Scientist: The target is a DUF664 domain-containing protein from Actinomycetes: MPSLTTLGGTVKHLRWVEVGWFHQVLGAASGDNRRAHQRDSEFVVADHETGTSLGDDYRVACATSRTLAAGHVLDVALPHHRMGQVSLRWIYVHMIEETARHAGQLDILREQIDAAQA

The starting design is a 92-residue minibinder: SRREEYRRELRDLIRRKLKEAAKTLPDPELREMARRILREFDEEERKTGSGRFRPSRYANIAAQVAILFVLSGKEDLSDVWQLPQLVILAAI

Folding the sequences together gives this model.
């Protein structure tokens, strides 16, 4: 059973999803490696990490994803270590699904935070 | 606040992309679908003008916009891809 899901942990995880699907598949020359850690660690917020820092990290990762994606056509064939080959179109659809899955968790978390601050 | 700025940006981008789809997608059925989605979006915004922000609602709309553009064969999706990211930023 996973630990209590937090807003910060969810955002941290979504940043790593950006890294794994966009940055690493599209060939960022240097950067974070999602395969260098256990996936459960992505939800653990370190003592120095804040909502602001995690949000900024996510925003930057997304900007990097957009820059990398701009250099490819949607149906480009990209090697992937588990899937064999994926397309940029497939990655976009997958990220839409990933975001939607976590958006439901965010409904609950945002409501709880807003209620506590009212 | 930064969250409210992202929420405004998200709403503006959704409206802009739906208007673009309604005018420019080659399939007339997709153009009509974009118009319907835009009408429903604006109607819901009026009903919830003082209500709470629901990330899942906006994620659903972002998915509908993405489907219109991705499945239409459009190649430049940079703005469309931004929608799911804005949903997350607007929620945090």
């Amino acid at each position: 059973m996973p630990s209590l899901t937090t807003l910060g942990g969810t955002v941290k995880h979504l940043r790593w999803v950006e890294v794994g699907w966009f940055h690493q598949v599209l060939g960022a020359a240097s950067g974070d490696n999602r395969r260098a850690h256990q996936r459960d660690s992505e939800f653990v917020v370190a003592d120095h990490e804040t909502g602001t820092s995690l949000g900024d990290d996510y925003r930057v990762a997304c900007a990097t994803s957009r820059t990398l994606a701009a250099g490819h056509v949607l149906d480009v064939a990209l090697p992937h270590h588990r899937m064999g080959q994926v397309s940029l179109r497939w990655i976009y659809v997958h990220m839409i699904e990933e975001t939607a899955r976590h958006a439901g968790q965010l409904d609950i978390l945002r409501e709880q935070i807003d209620a506590a601050q009212a | 606040s930064r969250r409210e700025e992202y929420r405004r940006e998200l709403r503006d981008l959704i409206r802009r992309k739906l208007k673009e789809a309604a005018k420019t997608l080659p399939d007339p059925e997709l153009r009509e679908m974009a118009r319907r989605i835009l009408r429903e979006f604006d109607e819901e915004e009026r009903k919830t003008g003082s209500g709470r922000f629901r990330p899942s609602r906006y994620a659903n709309i972002a998915a509908q916009v993405a489907i219109l553009f991705v499945l239409s064969g459009k190649e430049d999706l940079s703005d469309v891809w931004q929608l799911p990211q804005l949903v997350i930023l607007a929620a945090i």

How does it sit on the target?

Colleague: The structures and binding effects here are all computed, not measured. The binder's fourth helix and tail lie along a largely nonpolar surface. Binder W81 meets target Y92, I88 meets target L14, Y58 and T99, and I92 meets target L7 and V11. Binder Q85 hydrogen-bonds to target R66, while binder R2, R52 and R54 form salt bridges with target D56, E111 and D107, respectively.

Scientist: What affinity change is expected from the binder mutations Q82E, Q85G and I88F?

Colleague: A predicted decrease. The design has no reliable placement, so its new contacts are unknown. Glycine cannot make Q85's hydrogen bond to target R66, and phenylalanine may crowd the site around target L14. Binder Q82 only grazes target R66 to begin with.

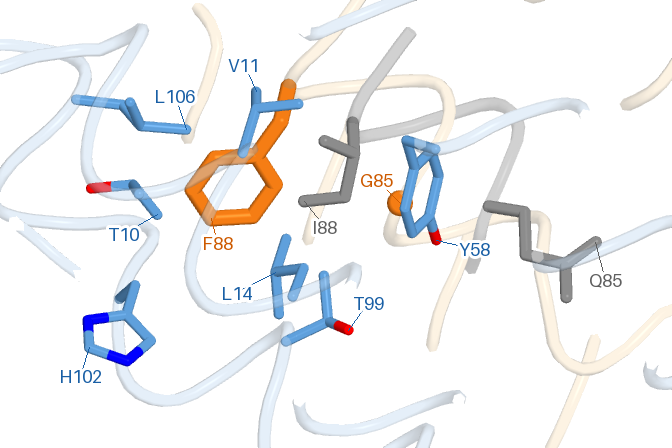
I88F and Q85G near target L14, Y58 and T99, with old side chains in gray, new ones in orange and target residues in blue. Each close-up shows one of several predicted models, with close polar atoms joined by dashes; the text follows the consensus of the predictions, so the two can differ.

Scientist: After K74I and Q85L, does it bind more or less avidly?

Colleague: Far less avidly, the prediction says, and again the placement is uncertain. Binder K74 hardly meets target L74, whereas Q85 rests against target C62 and bonds to R66. Losing that glutamine is a plausible cause, though it isn't isolated.

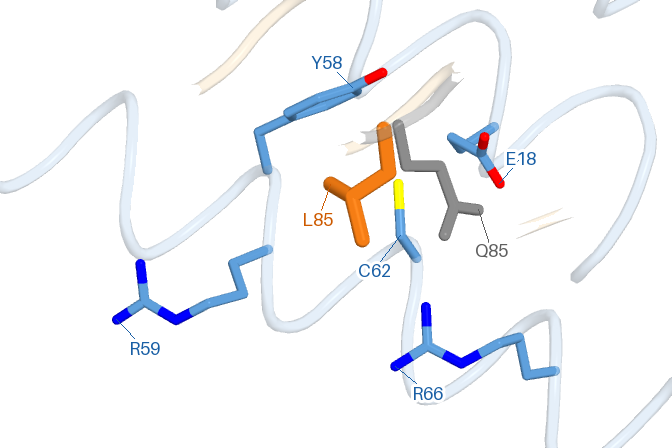
Q85L with target Y58, R59, C62 and R66.

Scientist: Tell me if R52K, E75D and L89R compromise binding.

Colleague: Yes, predicted binding is weaker. Lysine at 52 fails to keep the salt bridge to target E111, and aspartate at 75 stays peripheral. Arginine at 89 loses leucine's contact with target Y58 and lies against target R59, a like charge. Binder R2's salt bridge also goes.

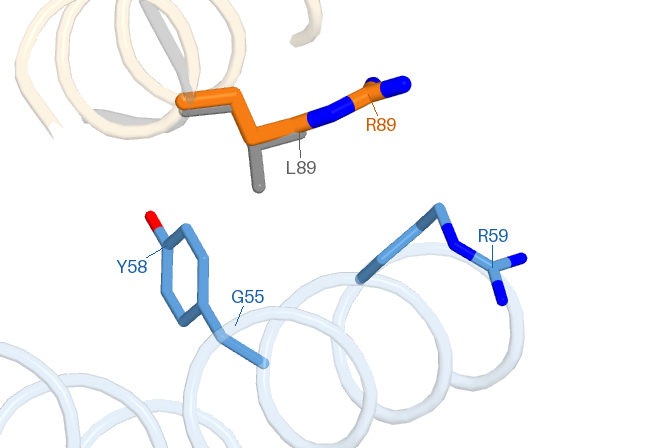
L89R with target G55, Y58 and R59.

Scientist: Is it true that the design with R52H, P84W and I92T binds more poorly than the best design so far?

Colleague: Yes, as modelled. Tryptophan extends proline's contact with target T99 to I96 and A100. But histidine loses the salt bridge to target E111, and the smaller, polar threonine gives up target L7 and V11. Those losses may outweigh the added contact.

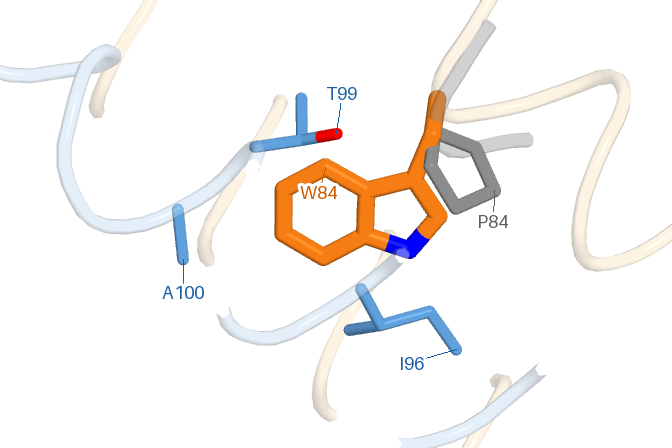
P84W with target I96, T99 and A100.

Scientist: Describe how the design with R54Y, A59M and I92S compares.

Colleague: It is predicted to bind about as well, so the starting design stays. Methionine reaches across target I96, T99, A100 and A103, where alanine makes scant contact. Tyrosine still touches target D107 but cannot form arginine's salt bridge, and serine lets go of target L7 and V11. Gains and losses may cancel.

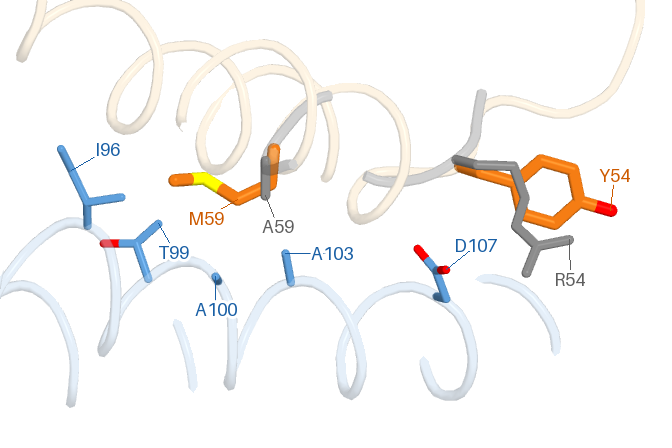
A59M and R54Y with target I96, T99, A100, A103 and D107.

Scientist: What is the expected affinity change for L77P and S78A?

Colleague: A predicted increase, so both mutations carry forward. The contacts don't explain it: position 77 loses its hold on target L74, and 78 its faint touch on target R66. Proline may stiffen the loop leading into the fourth helix, but that is conjecture.

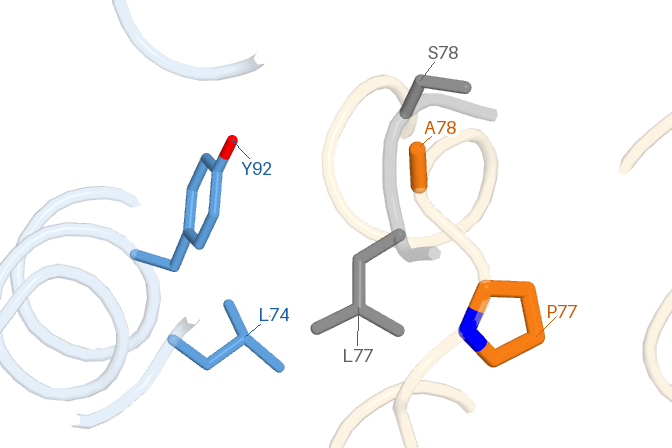
L77P and S78A with target L74 and Y92.

Scientist: With I67R, P84L and A91I added, is binding more or less avid?

Colleague: Far more avid by prediction, and all three are kept. Arginine at 67 reaches target I96, where isoleucine has no lasting contact. Leucine at 84 touches target T99, while the proline it replaces also touches I96. Position 91 keeps its backbone hydrogen bond to target R110, and its larger side chain now nestles against target A103, L106 and R110. The binder shifts too, bringing its V70 against target Y92 and giving V70 and G73 backbone hydrogen bonds with target R89. No single mutation can take the credit.

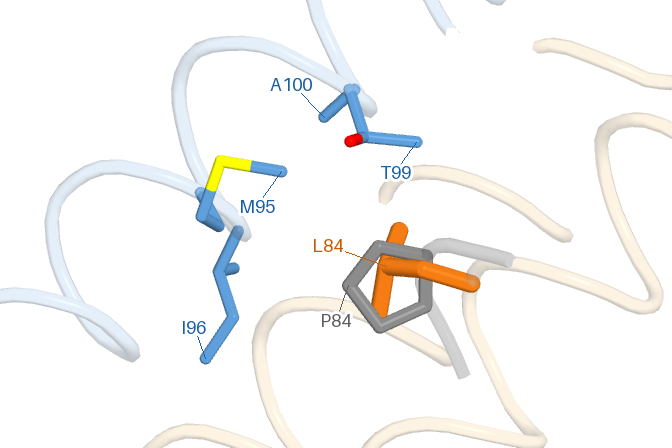
P84L with target M95, I96, T99 and A100.

Scientist: Does Y6E compromise binding?

Colleague: Yes, severely, in the prediction. Tyrosine only brushes target R59, and glutamate makes no stable contact. Elsewhere, binder R2 loses its salt bridge, and binder K74 and D76 lose target L74 and A69, although binder R54 gains salt bridges. The effect looks indirect, perhaps through how the first helix sits.

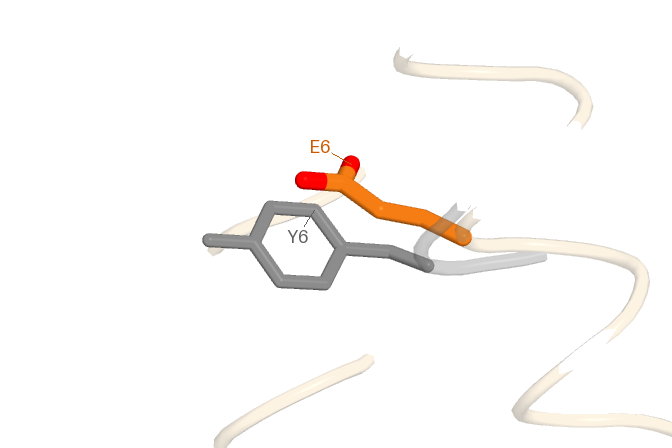
Y6E, with the old binder laid onto the new pose and no target residue near enough to draw.

Scientist: Would you say the A59V design binds more poorly than the best design so far?

Colleague: Yes, its computed binding is much poorer. Valine presses against target A100 and A103, where alanine just skims A103, but the backbone bond between binder K74 and target L74 disappears. Size alone is a doubtful explanation, since methionine appears here in an earlier design that holds level. Valine's branching close to the backbone may suit this helix badly.

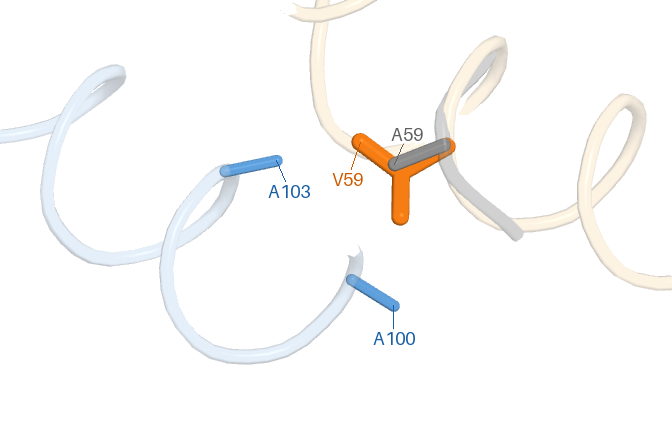
A59V with target A100 and A103.

Scientist: How does the design with P55I, W81Y and I91T compare?

Colleague: It is predicted to bind much more weakly. In the best design so far, W81 hydrogen-bonds to target E18 and lies among target F22, C62, R66, Y92, M95 and I96. Tyrosine keeps the bond but loses C62 and R66. Threonine at 91 loses target A103, and isoleucine at 55 loosens the contact with target D107. The binder shifts, and its A66 and R67 leave target I96.

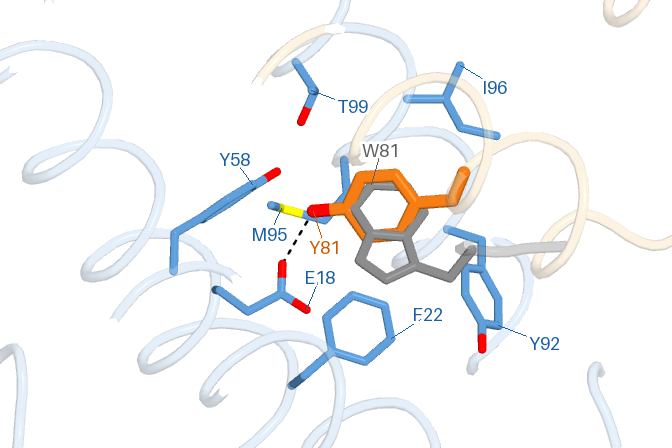
W81Y with target E18, F22, Y92, M95 and I96.

Scientist: What affinity change do you expect from E32R, W81K and I88L?

Colleague: A large predicted decrease. Lysine forms a salt bridge with target E18 but gives up tryptophan's contacts with target M95 and I96. Leucine at 88 keeps target L14 and Y58 while losing T99, A103 and L106. Position 32 stays off the interface. The new charge pair apparently cannot make up for the lost packing.

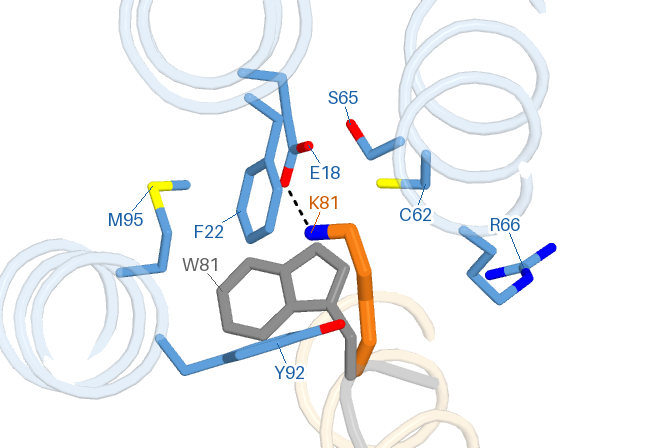
W81K with target E18, F22, C62, R66 and Y92.

Scientist: After L84N and V87F, does it bind more or less avidly?

Colleague: Much less avidly, as modelled, with no dependable bound arrangement. Binder L84 normally rests on target T99, and V87 lightly touches target A103. A polar asparagine may be costly to bury there, or phenylalanine may be too bulky.

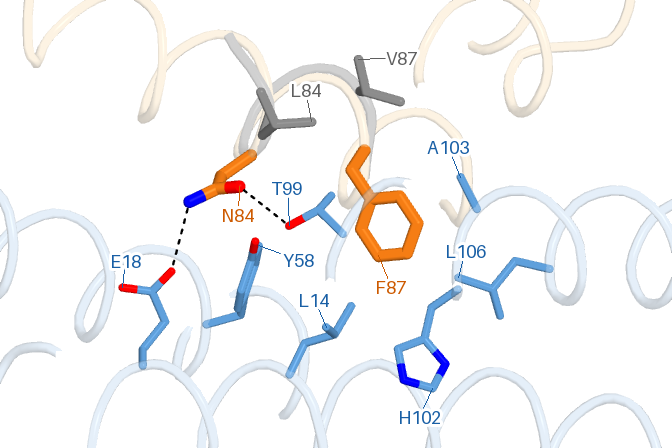
L84N and V87F with target L14, T99, A103 and L106.

Scientist: Tell me whether F69N, L71F and I92L compromise binding.

Colleague: They do, and the predicted loss is large. Positions 69 and 71 have at most glancing contacts before and after. Leucine at 92 holds target L7 and V11 but loses L106. Binder R67 and V70 also part from target I96 and Y92, so the mutations in the third helix may disturb how it sits.

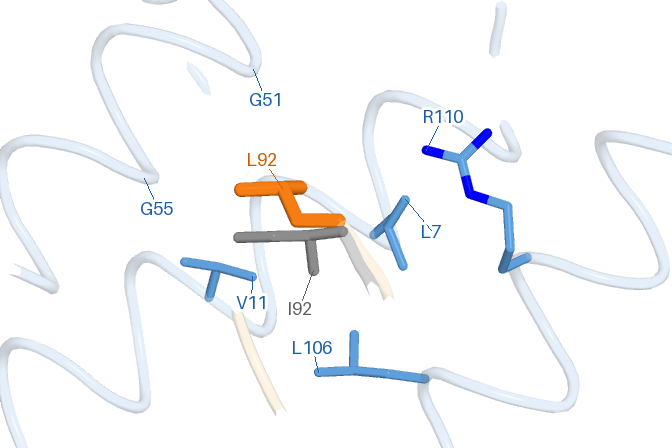
I92L with target L7, V11, L106 and R110.

Scientist: Is it fair to think R67Q with I92R binds more poorly?

Colleague: Yes, far more poorly by prediction. Glutamine loses the contact with target I96. Arginine at 92 keeps the backbone bond to target R110 but leaves the nonpolar patch of target L7, V11 and L106. It ends up against target G55 and near R59, which probably repels it.

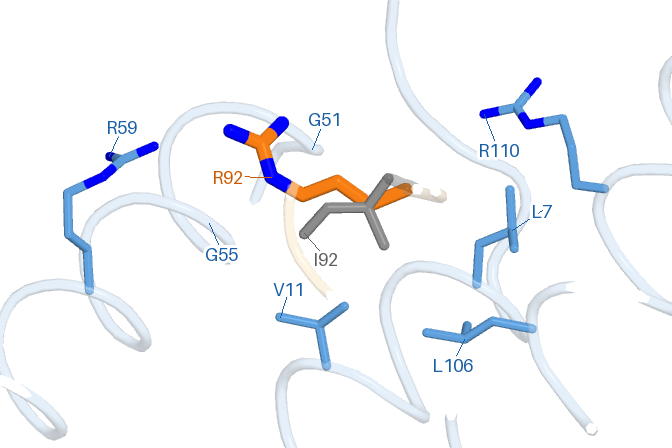
I92R with target L7, V11, G55, R59 and R110.

Scientist: Describe the W81L design against the best design so far.

Colleague: Its predicted binding is far weaker. Leucine keeps target F22, Y92, M95 and I96 and adds T99, but loses the bond to E18 and the contacts with C62 and R66. As in the tyrosine design, the binder shifts, and its third helix loses contacts with target I96 and R89. Being nonpolar seems insufficient here.

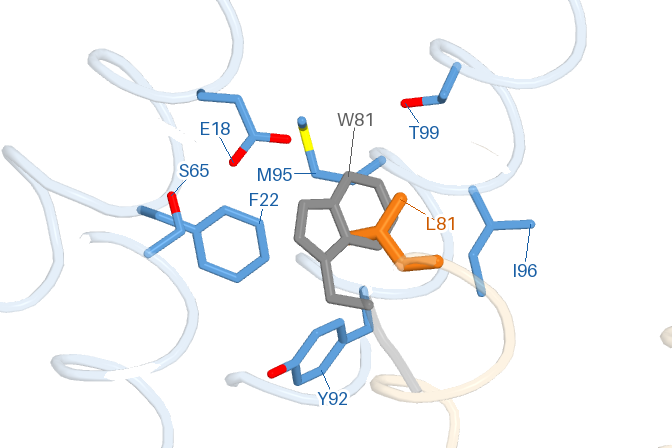
W81L with target F22, Y92, M95, I96 and T99.

Scientist: What is the expected affinity change for I88V?

Colleague: A computed decrease. Valine is one carbon smaller and still reaches target L14, Y58 and L106, but no longer T99 or A103. Since leucine also loses contacts here, the site seems to favor both isoleucine's size and its shape.

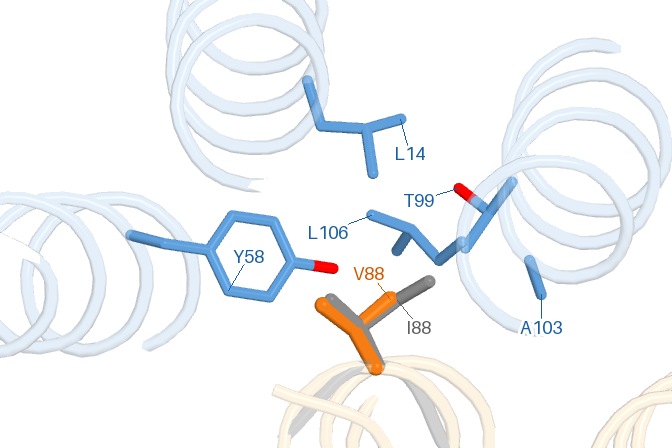
I88V with target L14, Y58, T99, A103 and L106.

Scientist: After A66Q, is binding more or less avid?

Colleague: Far less avid, the prediction suggests. Alanine sits snugly against target I96, whereas glutamine only grazes it. Binder R67 and V70 lose their contacts as well, although binder E75 gains a salt bridge to target R89. A small side chain probably lets this helix approach closely.

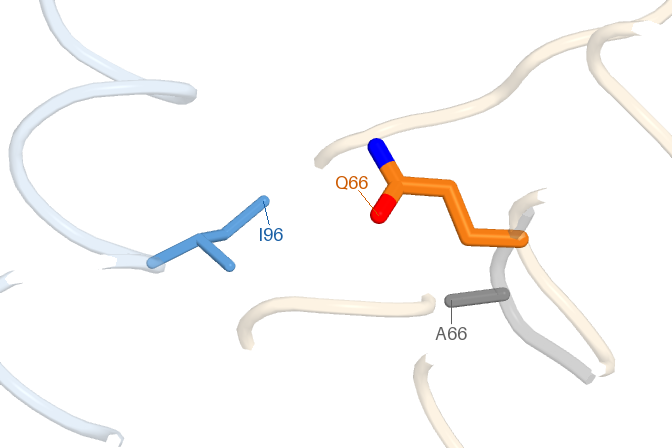
A66Q with target I96, the old binder laid onto the new pose.

Scientist: Do R3E and L71F compromise binding?

Colleague: Yes, predicted binding falls sharply. Glutamate removes a positive charge near target R110 but forms no salt bridge in return. Phenylalanine loses leucine's light contacts with target R89 and V93. Binder R2, R67 and V70 lose contacts too, as in the other design carrying L71F. That makes L71F a suspect, without isolating it.

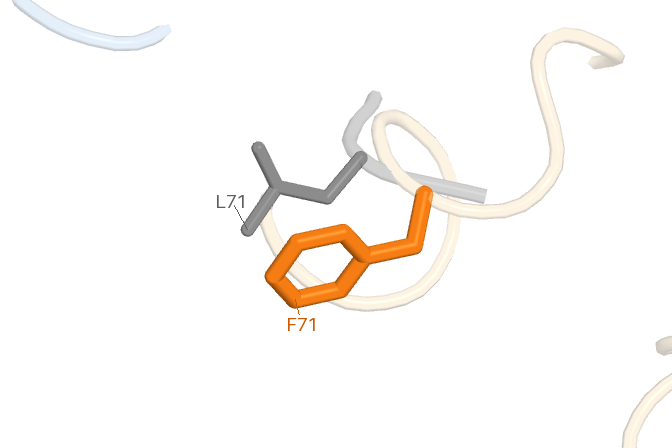
L71F, with the old binder laid onto the new pose and no target residue close enough to show.

Scientist: Is it true that the W81I design binds more poorly than the best design so far?

Colleague: No, it is predicted to bind more strongly, and the mutation is kept. Isoleucine gives up target E18, M95 and I96, keeps F22, C62, R66 and Y92, and adds S65. Meanwhile binder L84 gains target M95, V70 gains target I96, and P77 gains target Y92. Leucine and tyrosine at 81 both lose target C62 and R66, while lysine keeps them but brings a charge. A nonpolar shape that reaches that side of the site may matter more than the hydrogen bond.

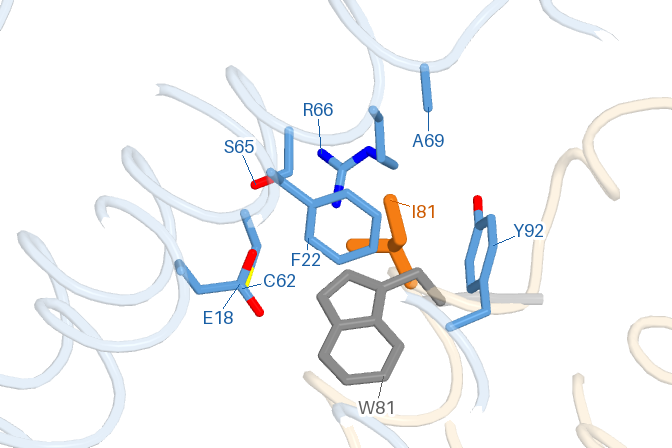
W81I with target F22, C62, S65, R66 and Y92.

Scientist: Which design is best overall?

Colleague: The one carrying I67R, L77P, S78A, W81I, P84L and A91I. Its interface is confidently modelled, and its predicted binding is far better than the starting design's. Its sequence is: SRREEYRRELRDLIRRKLKEAAKTLPDPELREMARRILREFDEEERKTGSGRFRPSRYANIAAQVARLFVLSGKEDPADVIQLLQLVILAII

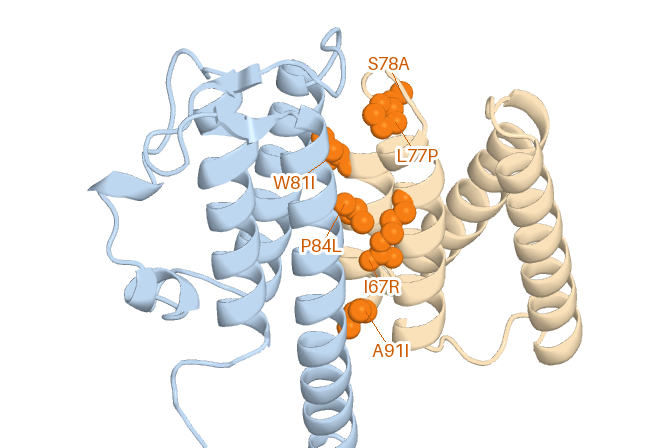
The final complex, with the target in pale blue, the binder in pale orange and side chains that differ from the start as orange spheres.

Scientist: So what does this target want from a binder?

Colleague: The predictions favor closely fitted aliphatic side chains along the binder's fourth helix and tail. That means isoleucine at 81 against target F22, C62 and Y92, at 88 against target L14 and Y58, and at 92 against target L7 and V11. Binder L84 and I91 complete that face, though their gain comes jointly with R67. Glutamine at 85 supplies a hydrogen bond to target R66.

They also favor a third helix held close to target I96, Y92 and R89 through binder A66, R67 and V70, followed by a loop with proline and alanine at 77 and 78.

They disfavor valine at binder 59 or 88, glutamine at 66, leucine at 81 and glutamate at 6. Designs that put polar or charged residues on the nonpolar face, or replace binder Q85, mostly fare worse too, though other mutations accompany those changes. Even leucine and isoleucine are not interchangeable here, and a new salt bridge is no assurance of better predicted binding when packing is lost.